# Designing a minibinder for a Thermoleophilia metallopeptidase domain

The target is the peptidase M10 metallopeptidase domain-containing protein of Thermoleophilia bacterium.

Target sequence: MQVRRHHRATALVVARSTGTQRVSASQLTTARVAVSKLPAADRALLARHGLRVELVPATALEDGMLGATSIVRDADGRWAPTTIRVASRIHGRGVESLAEVVQHEVGHAISVLRSQDRSEDAAGAYARTH

Starting minibinder: MREIILASSADGIISAERFFDPATGLTRLVERVRRPDPRDGRLRDSFRLIERDAAGRVLRAAEVPRLP

Predicted starting complex, target first:
């Protein structure tokens, strides 16, 4: 039972290493701790929609991006998030910078799912309160 | 093919729209960039257009005050 609760946050974060560009265990732990601090209802919402935080090498993102939440219009004309990606290497910025980007990008996904709010203000507010 | 990206960045990029042409491999990225205007400190949006070929080389780059 106790192990399964830790696995919820573990299951919501995945590493996408490519070749020599590897995601470290420390980076994974930092992201998983950040996700573990989210409300259980929000973690369940991500899981229901098949969304996980993907830690990726910085080269997998467009130049200059630290995090990216992709959204598309669904058949009903509403926005739906499809991927949540965060650059794993924020070496010069410390672990709280990675955790903040994770929560900001999750904030985008949650804000779109709950209220169709695509704004930076919504994602920023989400990250500050969790 | 069209994707909207809600972004975090150190240099002011807050979102982007990416268009991909599968016939040619060309991409067109239109980034929304929010920065303080140095004249009054107010946040203002501008747009960066980046076009790349299939190899990823930049074919065109421009910044405009509104969407092209």

All structures and outcomes here are computer predictions, and none has been confirmed by experiment.

## The strand pairing and neighboring loops

Round 1 put leucine in place of the binder's Ile4, valine in place of Ala10 and isoleucine in place of Phe19. The variant was predicted to bind worse than the starting design, which remained the reference, or best design so far. In the first strand, Leu4 kept the backbone hydrogen bonding to target Ile71 and the packing against Ile71 and Trp79. Val10, in a loop, gained contacts with target Gly64, Leu66 and Val95, while position 19 lay outside the interface. These contacts did not explain the decline.

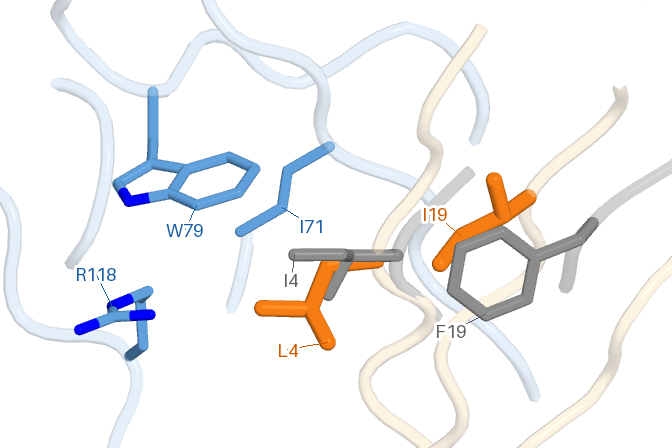
Leucine in place of Ile4 and isoleucine in place of Phe19, with target Ile71, Trp79 and Arg118; old side chains are gray, new ones orange and target residues blue. Here and below, any dashes link polar atoms that lie close in one sampled model; some don't hold up in repeat predictions, and the text doesn't count them.

Round 2 paired leucine in place of Ile4 with phenylalanine in place of Glu31. Predicted binding improved, and this became the reference. Leu4 again preserved the old contacts. In the third strand, Glu31 had only grazed target Asp63 and Met65, whereas Phe31 rested against Glu62 and Met65. The binder's Arg52 also gained a salt bridge to target Glu62. Trading a negative charge for a hydrophobic ring plausibly suited this acidic, methionine-bearing loop, though neither edit was tested alone.

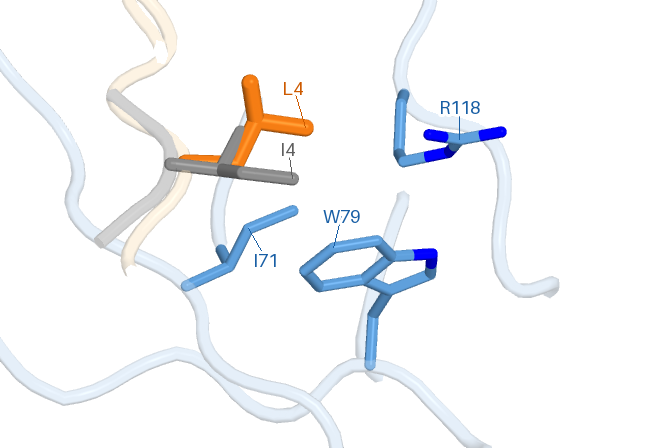
Leucine in place of Ile4, with target Ile71, Trp79 and Arg118.

Round 3 introduced valine in place of Ala10, asparagine in place of Asp11 and aspartate in place of the binder's Glu63. Predicted affinity rose, and all three were carried forward. Where alanine had scarcely reached the target, Val10 made a backbone hydrogen bond with Gly64 and nestled against Gly64, Leu66 and Val95. Asn11 bonded to the backbone of target Asp63, which Asp11 had not, while binder Ile13 left target Gly64. Binder position 63 made no lasting contact. Extra hydrophobic packing and less charge near the acidic loop may both have helped. With Leu4 and Val10 now accepted, Ile19 became the likeliest liability in round 1.

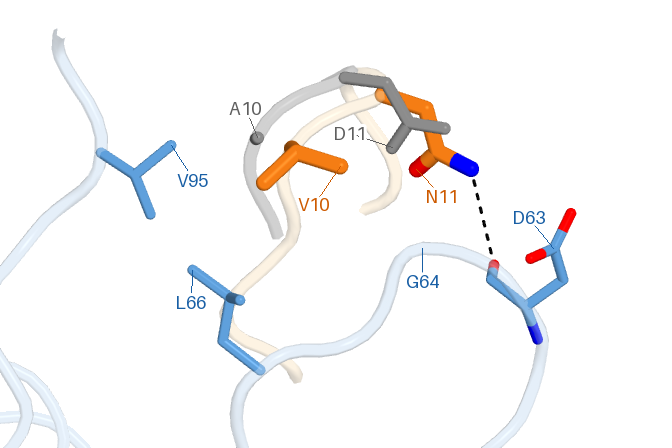
Valine in place of Ala10 and asparagine in place of Asp11, with target Asp63, Gly64, Leu66 and Val95.

## The first strand and the periphery

In round 4, glutamate in place of Met1, alanine in place of Arg42 and proline in place of Leu67 were together computed to be favorable, giving a new reference. Met1 had leaned on target Val72, but none of the new residues touched the target consistently, so the contacts left the gain unexplained.

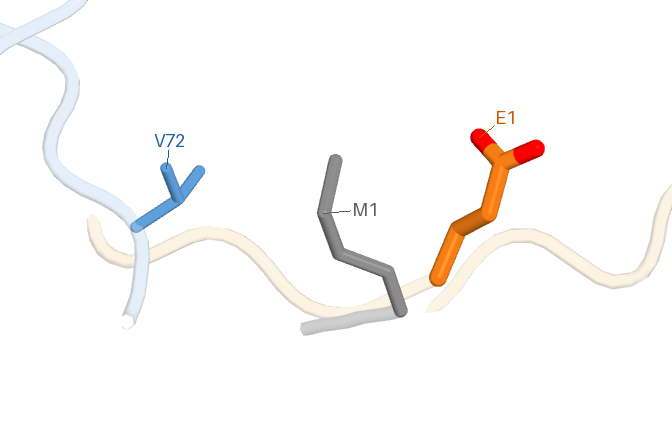
Glutamate in place of Met1, with target Val72.

Round 5 tried lysine in place of Arg2, phenylalanine in place of Leu4 and leucine in place of Ala16. Predicted binding was essentially unchanged, and the reference stood. Lys2 lost a marginal contact with target Val72, and Phe4 kept leucine's partners. Leu16, in the second strand, packed against target Met65, as did binder Ser9 and Ile13, while Ile5 and Phe31 lost that contact. The packing around Met65 seemed to have been redistributed without net benefit.

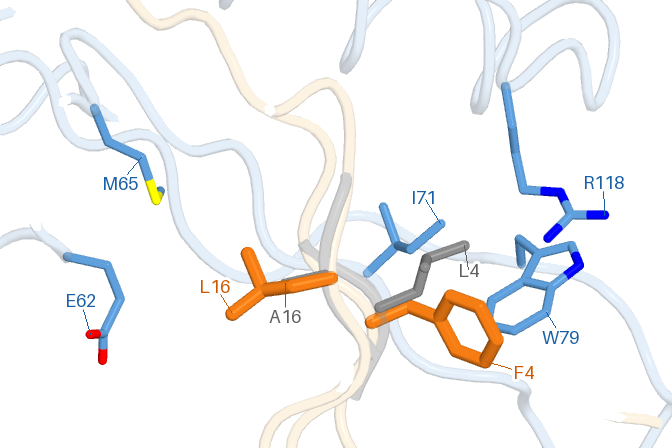
Phenylalanine in place of Leu4 and leucine in place of Ala16, with target Glu62, Met65, Ile71 and Trp79.

Round 6 combined lysine in place of Leu6, serine in place of Ala7 and tyrosine in place of Phe31. Predicted affinity fell sharply, and the edits were dropped. No reliable complex emerged, so only the old contacts offered clues. Leu6 had paired with the backbone of target Thr69 and lain against Ile71, His108 and Arg118, while Ala7 and Phe31 had touched Met65. All three edits added polarity, and lysine may have been especially awkward beside the target's positive Arg118.

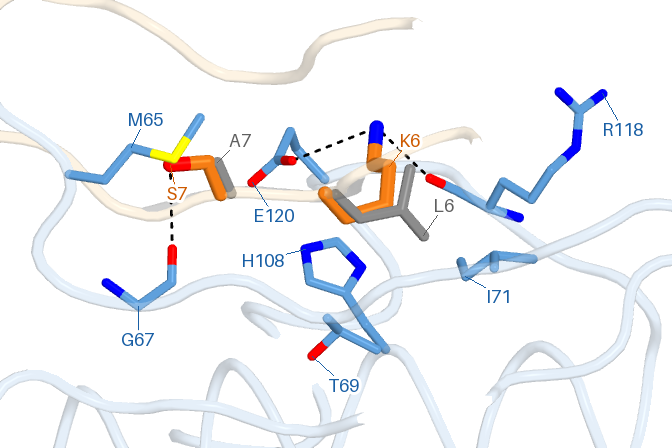
Lysine in place of Leu6 and serine in place of Ala7, with target Met65, Thr69, Ile71, His108 and Arg118.

## Polar contacts along the interface

Round 7 tested valine in place of Glu3 and alanine in place of Ser8. The pair was predicted to be roughly neutral and was not adopted. Val3 still packed against target Ser70 and Val72 but could not hydrogen-bond to Ser70. Ala8 lost the hydroxyl's bond to target Glu105 while keeping its backbone bonds to Leu66, Gly67 and Glu105. Both side-chain hydrogen bonds therefore appeared dispensable.

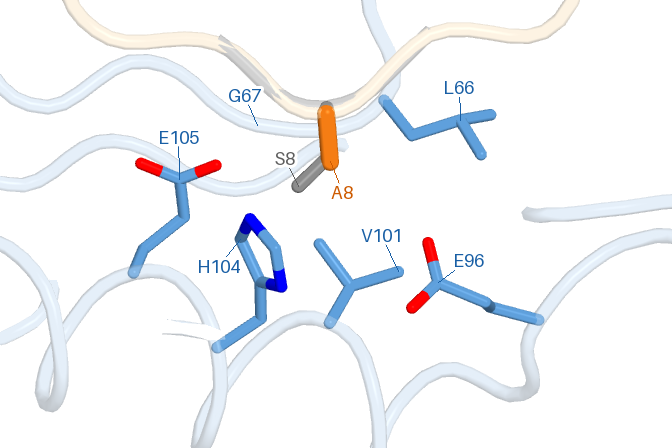
Alanine in place of Ser8, with target Leu66, Gly67 and Glu105.

Round 8 used alanine in place of Ser8 with glutamate in place of Arg52. This design was predicted to bind far worse than the reference. Ala8 behaved as before, but the salt bridge from the fourth strand to target Glu62 vanished, and binder Phe31 came off target Met65. Since Ala8 had been tolerated in round 7, the charge reversal was the probable cause: glutamate would repel the residue that arginine had attracted.

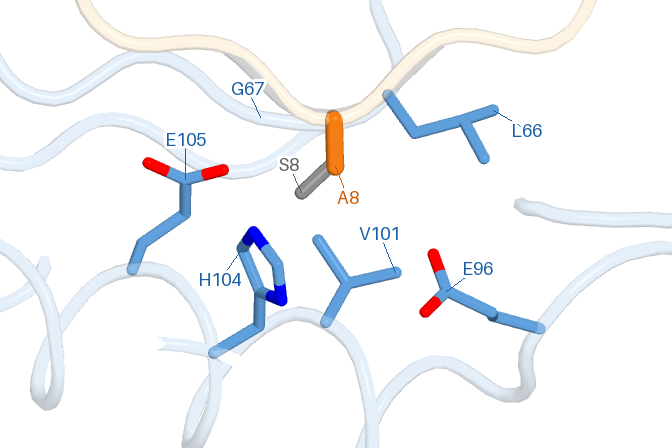
Alanine in place of Ser8, with target Leu66, Gly67, His104 and Glu105.

## The middle and far end of the first strand

Round 9 brought tyrosine in place of Leu4, proline in place of Ala7 and leucine in place of Val10. The set was computed to be strongly unfavorable and was discarded. Tyr4 kept the existing contacts, and Pro7 stayed on target Met65 while adding a backbone hydrogen bond to His108. Leu10 retained its backbone bond to target Gly64 but no longer packed there. Binder Asn11 lost its bond to target Asp63, and Glu3 left target Val72. Proline's rigid backbone or leucine's greater length may have disturbed the fit.

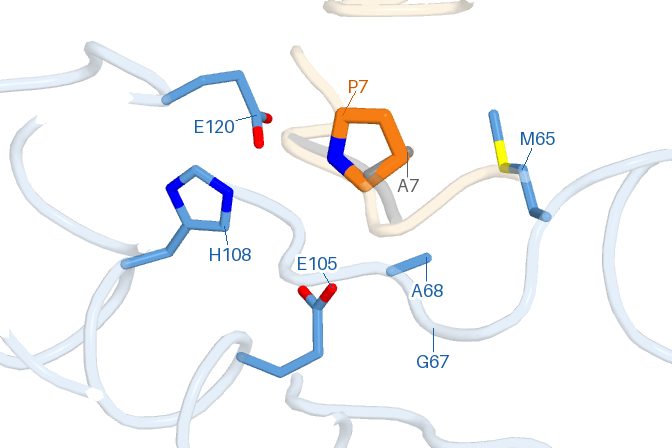
Proline in place of Ala7, with target Met65, Glu105 and His108.

With round 10 came alanine in place of Ser8, leucine in place of Ser9 and arginine in place of Asp40. Predicted binding was greatly reduced, so the reference held. The binder could not be placed with confidence. Ser9 had only skimmed target Gly64, Met65 and Leu66, and leucine may have been too bulky there. An indirect effect of Arg40, at a loop position outside the interface, remained possible.

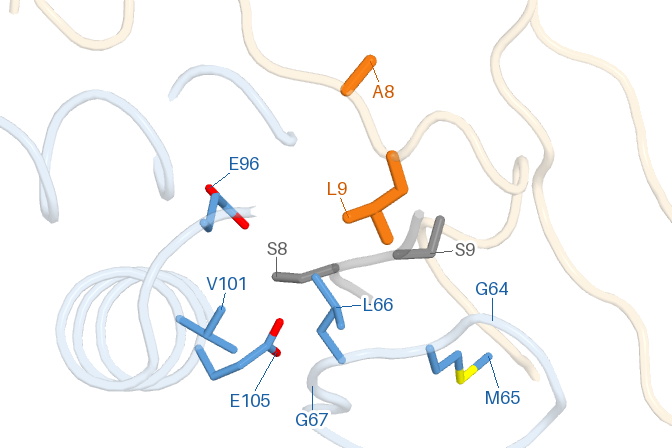
Alanine in place of Ser8 and leucine in place of Ser9, laid onto the reference pose, with target Gly64, Met65, Leu66 and Glu105.

Round 11 put leucine in place of Glu3, alanine in place of Leu6 and isoleucine in place of Leu29. Predicted to be highly deleterious, the edits were set aside. The modelled arrangement was uncertain. Position 3 had already accepted a hydrophobic residue, and Leu29 had hardly met target Glu62. Suspicion thus fell on Ala6, probably too short to fill leucine's space among target Ile71, His108 and Arg118.

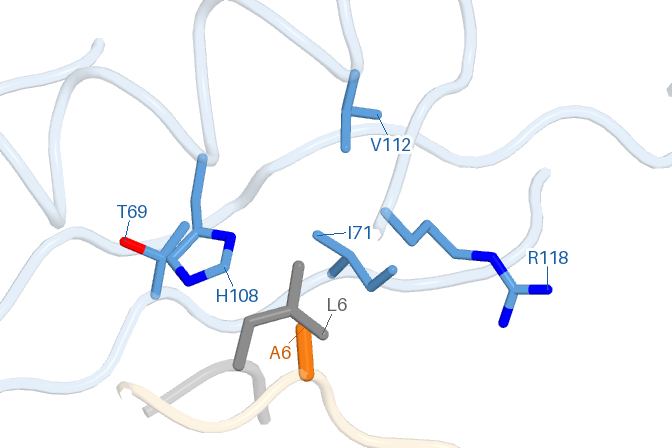
Alanine in place of Leu6, with target Ile71, His108, Val112 and Arg118.

## Around target Met65 and Glu62

Round 12 examined valine in place of Ala7, asparagine in place of Ser9 and arginine in place of Ile14. Predicted affinity fell steeply, leaving the reference in place. No dependable binding mode was found. Larger residues at 7 and 9 may have crowded the target's Met65 loop. Ile14, in the second strand, had packed against target Glu120, and any attraction that arginine offered there did not rescue the set.

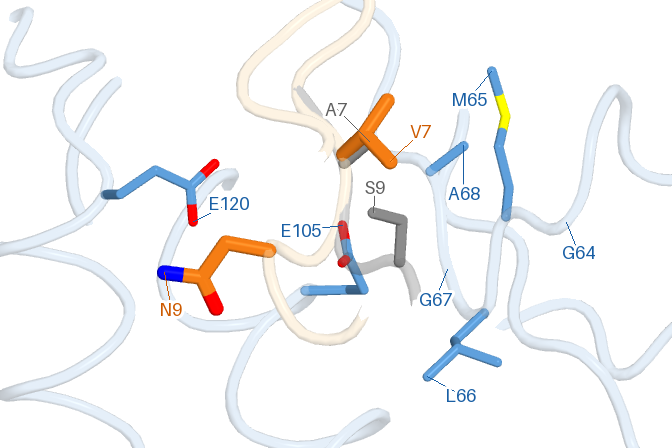
Valine in place of Ala7 and asparagine in place of Ser9, with target Gly64, Met65, Leu66 and Glu120.

Round 13 placed tyrosine in place of each of Asn11, Ala16 and Arg52. The variant was predicted to bind much worse and was rejected. Its position on the target was unresolved. The edits removed the side chains that bonded to target Asp63 and Glu62 and put a large ring near Met65, so lost polar contacts and crowding were both plausible causes.

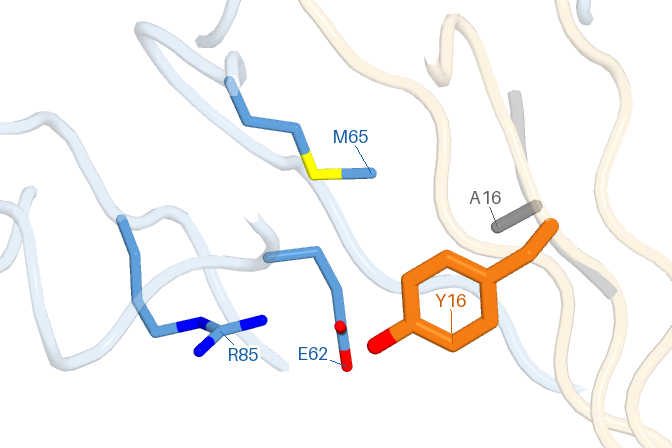
Tyrosine in place of Ala16, with target Glu62, Met65 and Arg85.

In round 14, glutamine in place of Ala7 and threonine in place of Ser9 were computed to be very unfavorable, and neither was kept. Again there was no trustworthy complex. Both edits enlarged small residues beside target Met65, which suggested limited room, although their effects could not be separated.

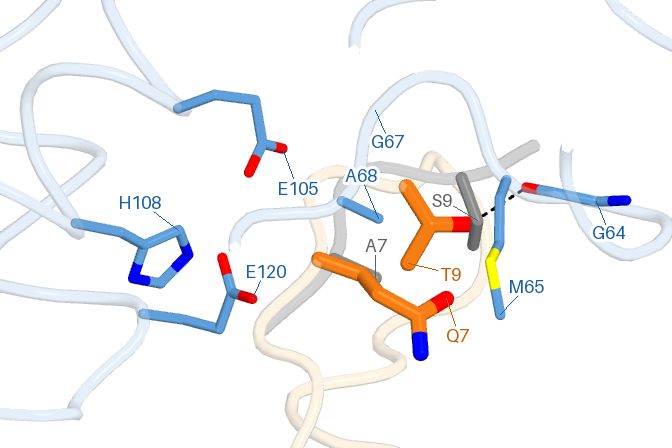
Glutamine in place of Ala7 and threonine in place of Ser9, with target Gly64, Met65, Gly67 and Ala68.

## The first and third strands

Round 15 joined proline in place of Glu3, methionine in place of Leu4 and proline in place of Phe31. Predicted binding was severely reduced, and the reference stayed. The prediction settled on no clear placement. Proline lacks a backbone amide hydrogen and often disrupts strands, so it may have weakened the pairing near target Ser70 and Ile71 or the binder's own sheet. The ring that had covered target Met65 was also gone.

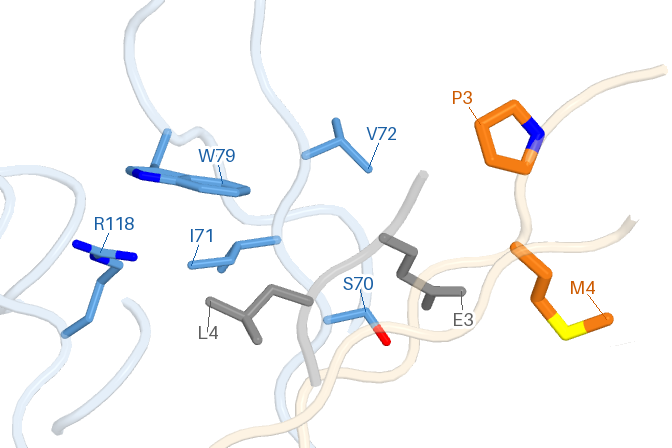
Methionine in place of Leu4 and proline in place of Glu3, laid onto the reference pose, with target Ser70, Ile71, Val72 and Trp79.

Round 16 coupled phenylalanine in place of Leu4 with histidine in place of Phe31. The pair was predicted to be strongly deleterious and was not retained. Phe4 held the usual contacts, but His31 merely brushed target Glu62 and missed Met65. Binder Leu29 gained packing against target Glu62, while Ile5 left target Met65 and Glu3 left Val72. As Phe4 had been tolerated in round 5, the smaller, more polar histidine was the likelier cause.

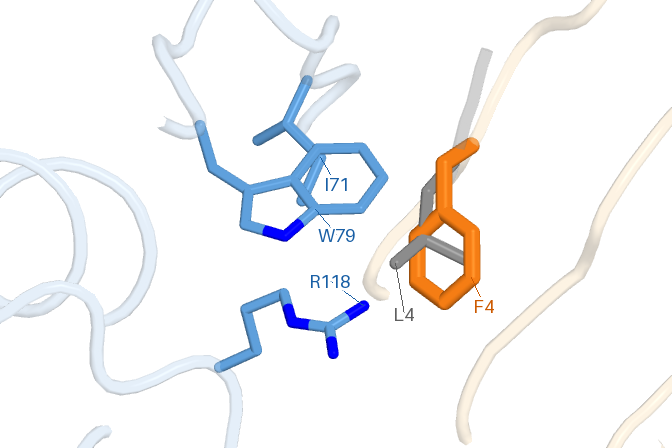
Phenylalanine in place of Leu4, with target Ile71, Trp79 and Arg118.

Round 17 tried threonine in place of Ile5, phenylalanine in place of Leu6 and alanine in place of Ser8. Predicted affinity fell a long way, and the reference was kept. No convincing complex formed. Thr5 offered less hydrophobic surface where isoleucine had met target Met65 and Ala68, and Phe6 may have fitted leucine's space poorly.

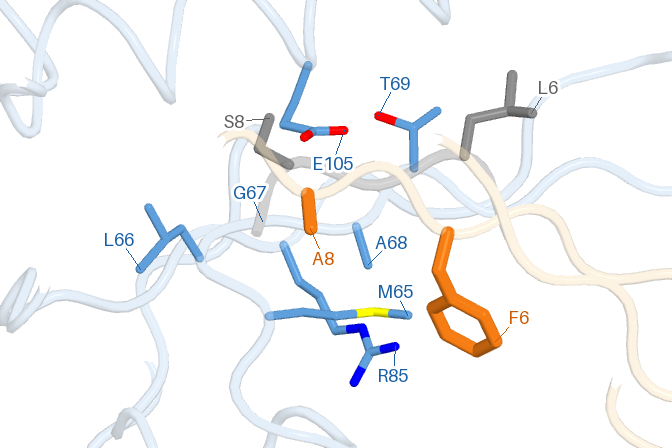
Phenylalanine in place of Leu6 and alanine in place of Ser8, with target Met65, Ala68, Thr69 and Glu105.

## What this target asks of a binder

The best design came from round 4. It had a confidently modelled interface and was predicted to bind far better than the start, carrying Glu1, Leu4, Val10, Asn11, Phe31, Ala42, Asp63 and Pro67.

Final sequence: ERELILASSVNGIISAERFFDPATGLTRLVFRVRRPDPRDGALRDSFRLIERDAAGRVLRAADVPRPP

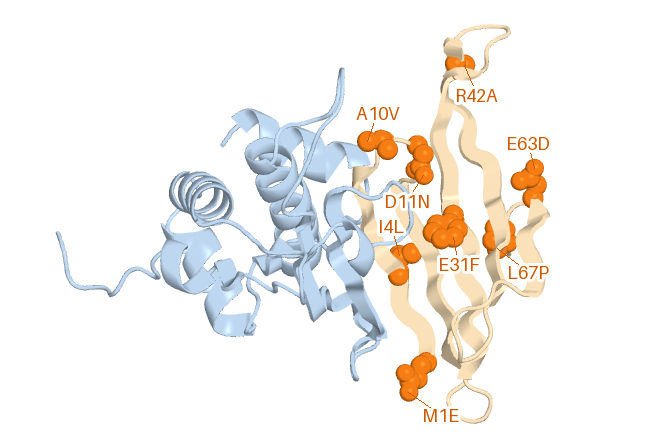
The whole final complex, with the target pale blue, the binder pale orange and side chains that differ from the start as orange spheres.

The predictions favor a binder strand whose positions 4, 6 and 8 pair with the backbone of target Ile71, Thr69, Gly67 and Leu66. They favor a hydrophobic residue at 4, with some freedom of size, isoleucine at 5, leucine at 6 and small residues at 7 to 9. The side-chain hydrogen bonds at 3 and 8 appear optional.

Beyond that strand, they favor Val10 against target Leu66 and Val95, Asn11 at the backbone of target Asp63, Phe31 over target Met65 and positive Arg52 opposite target Glu62.

They disfavor strand prolines, bulk at 7 and 9, a charged or differently sized residue at 6, polarity at 31 and negative charge at 52. Because every round combined edits, each of these preferences remains an inference.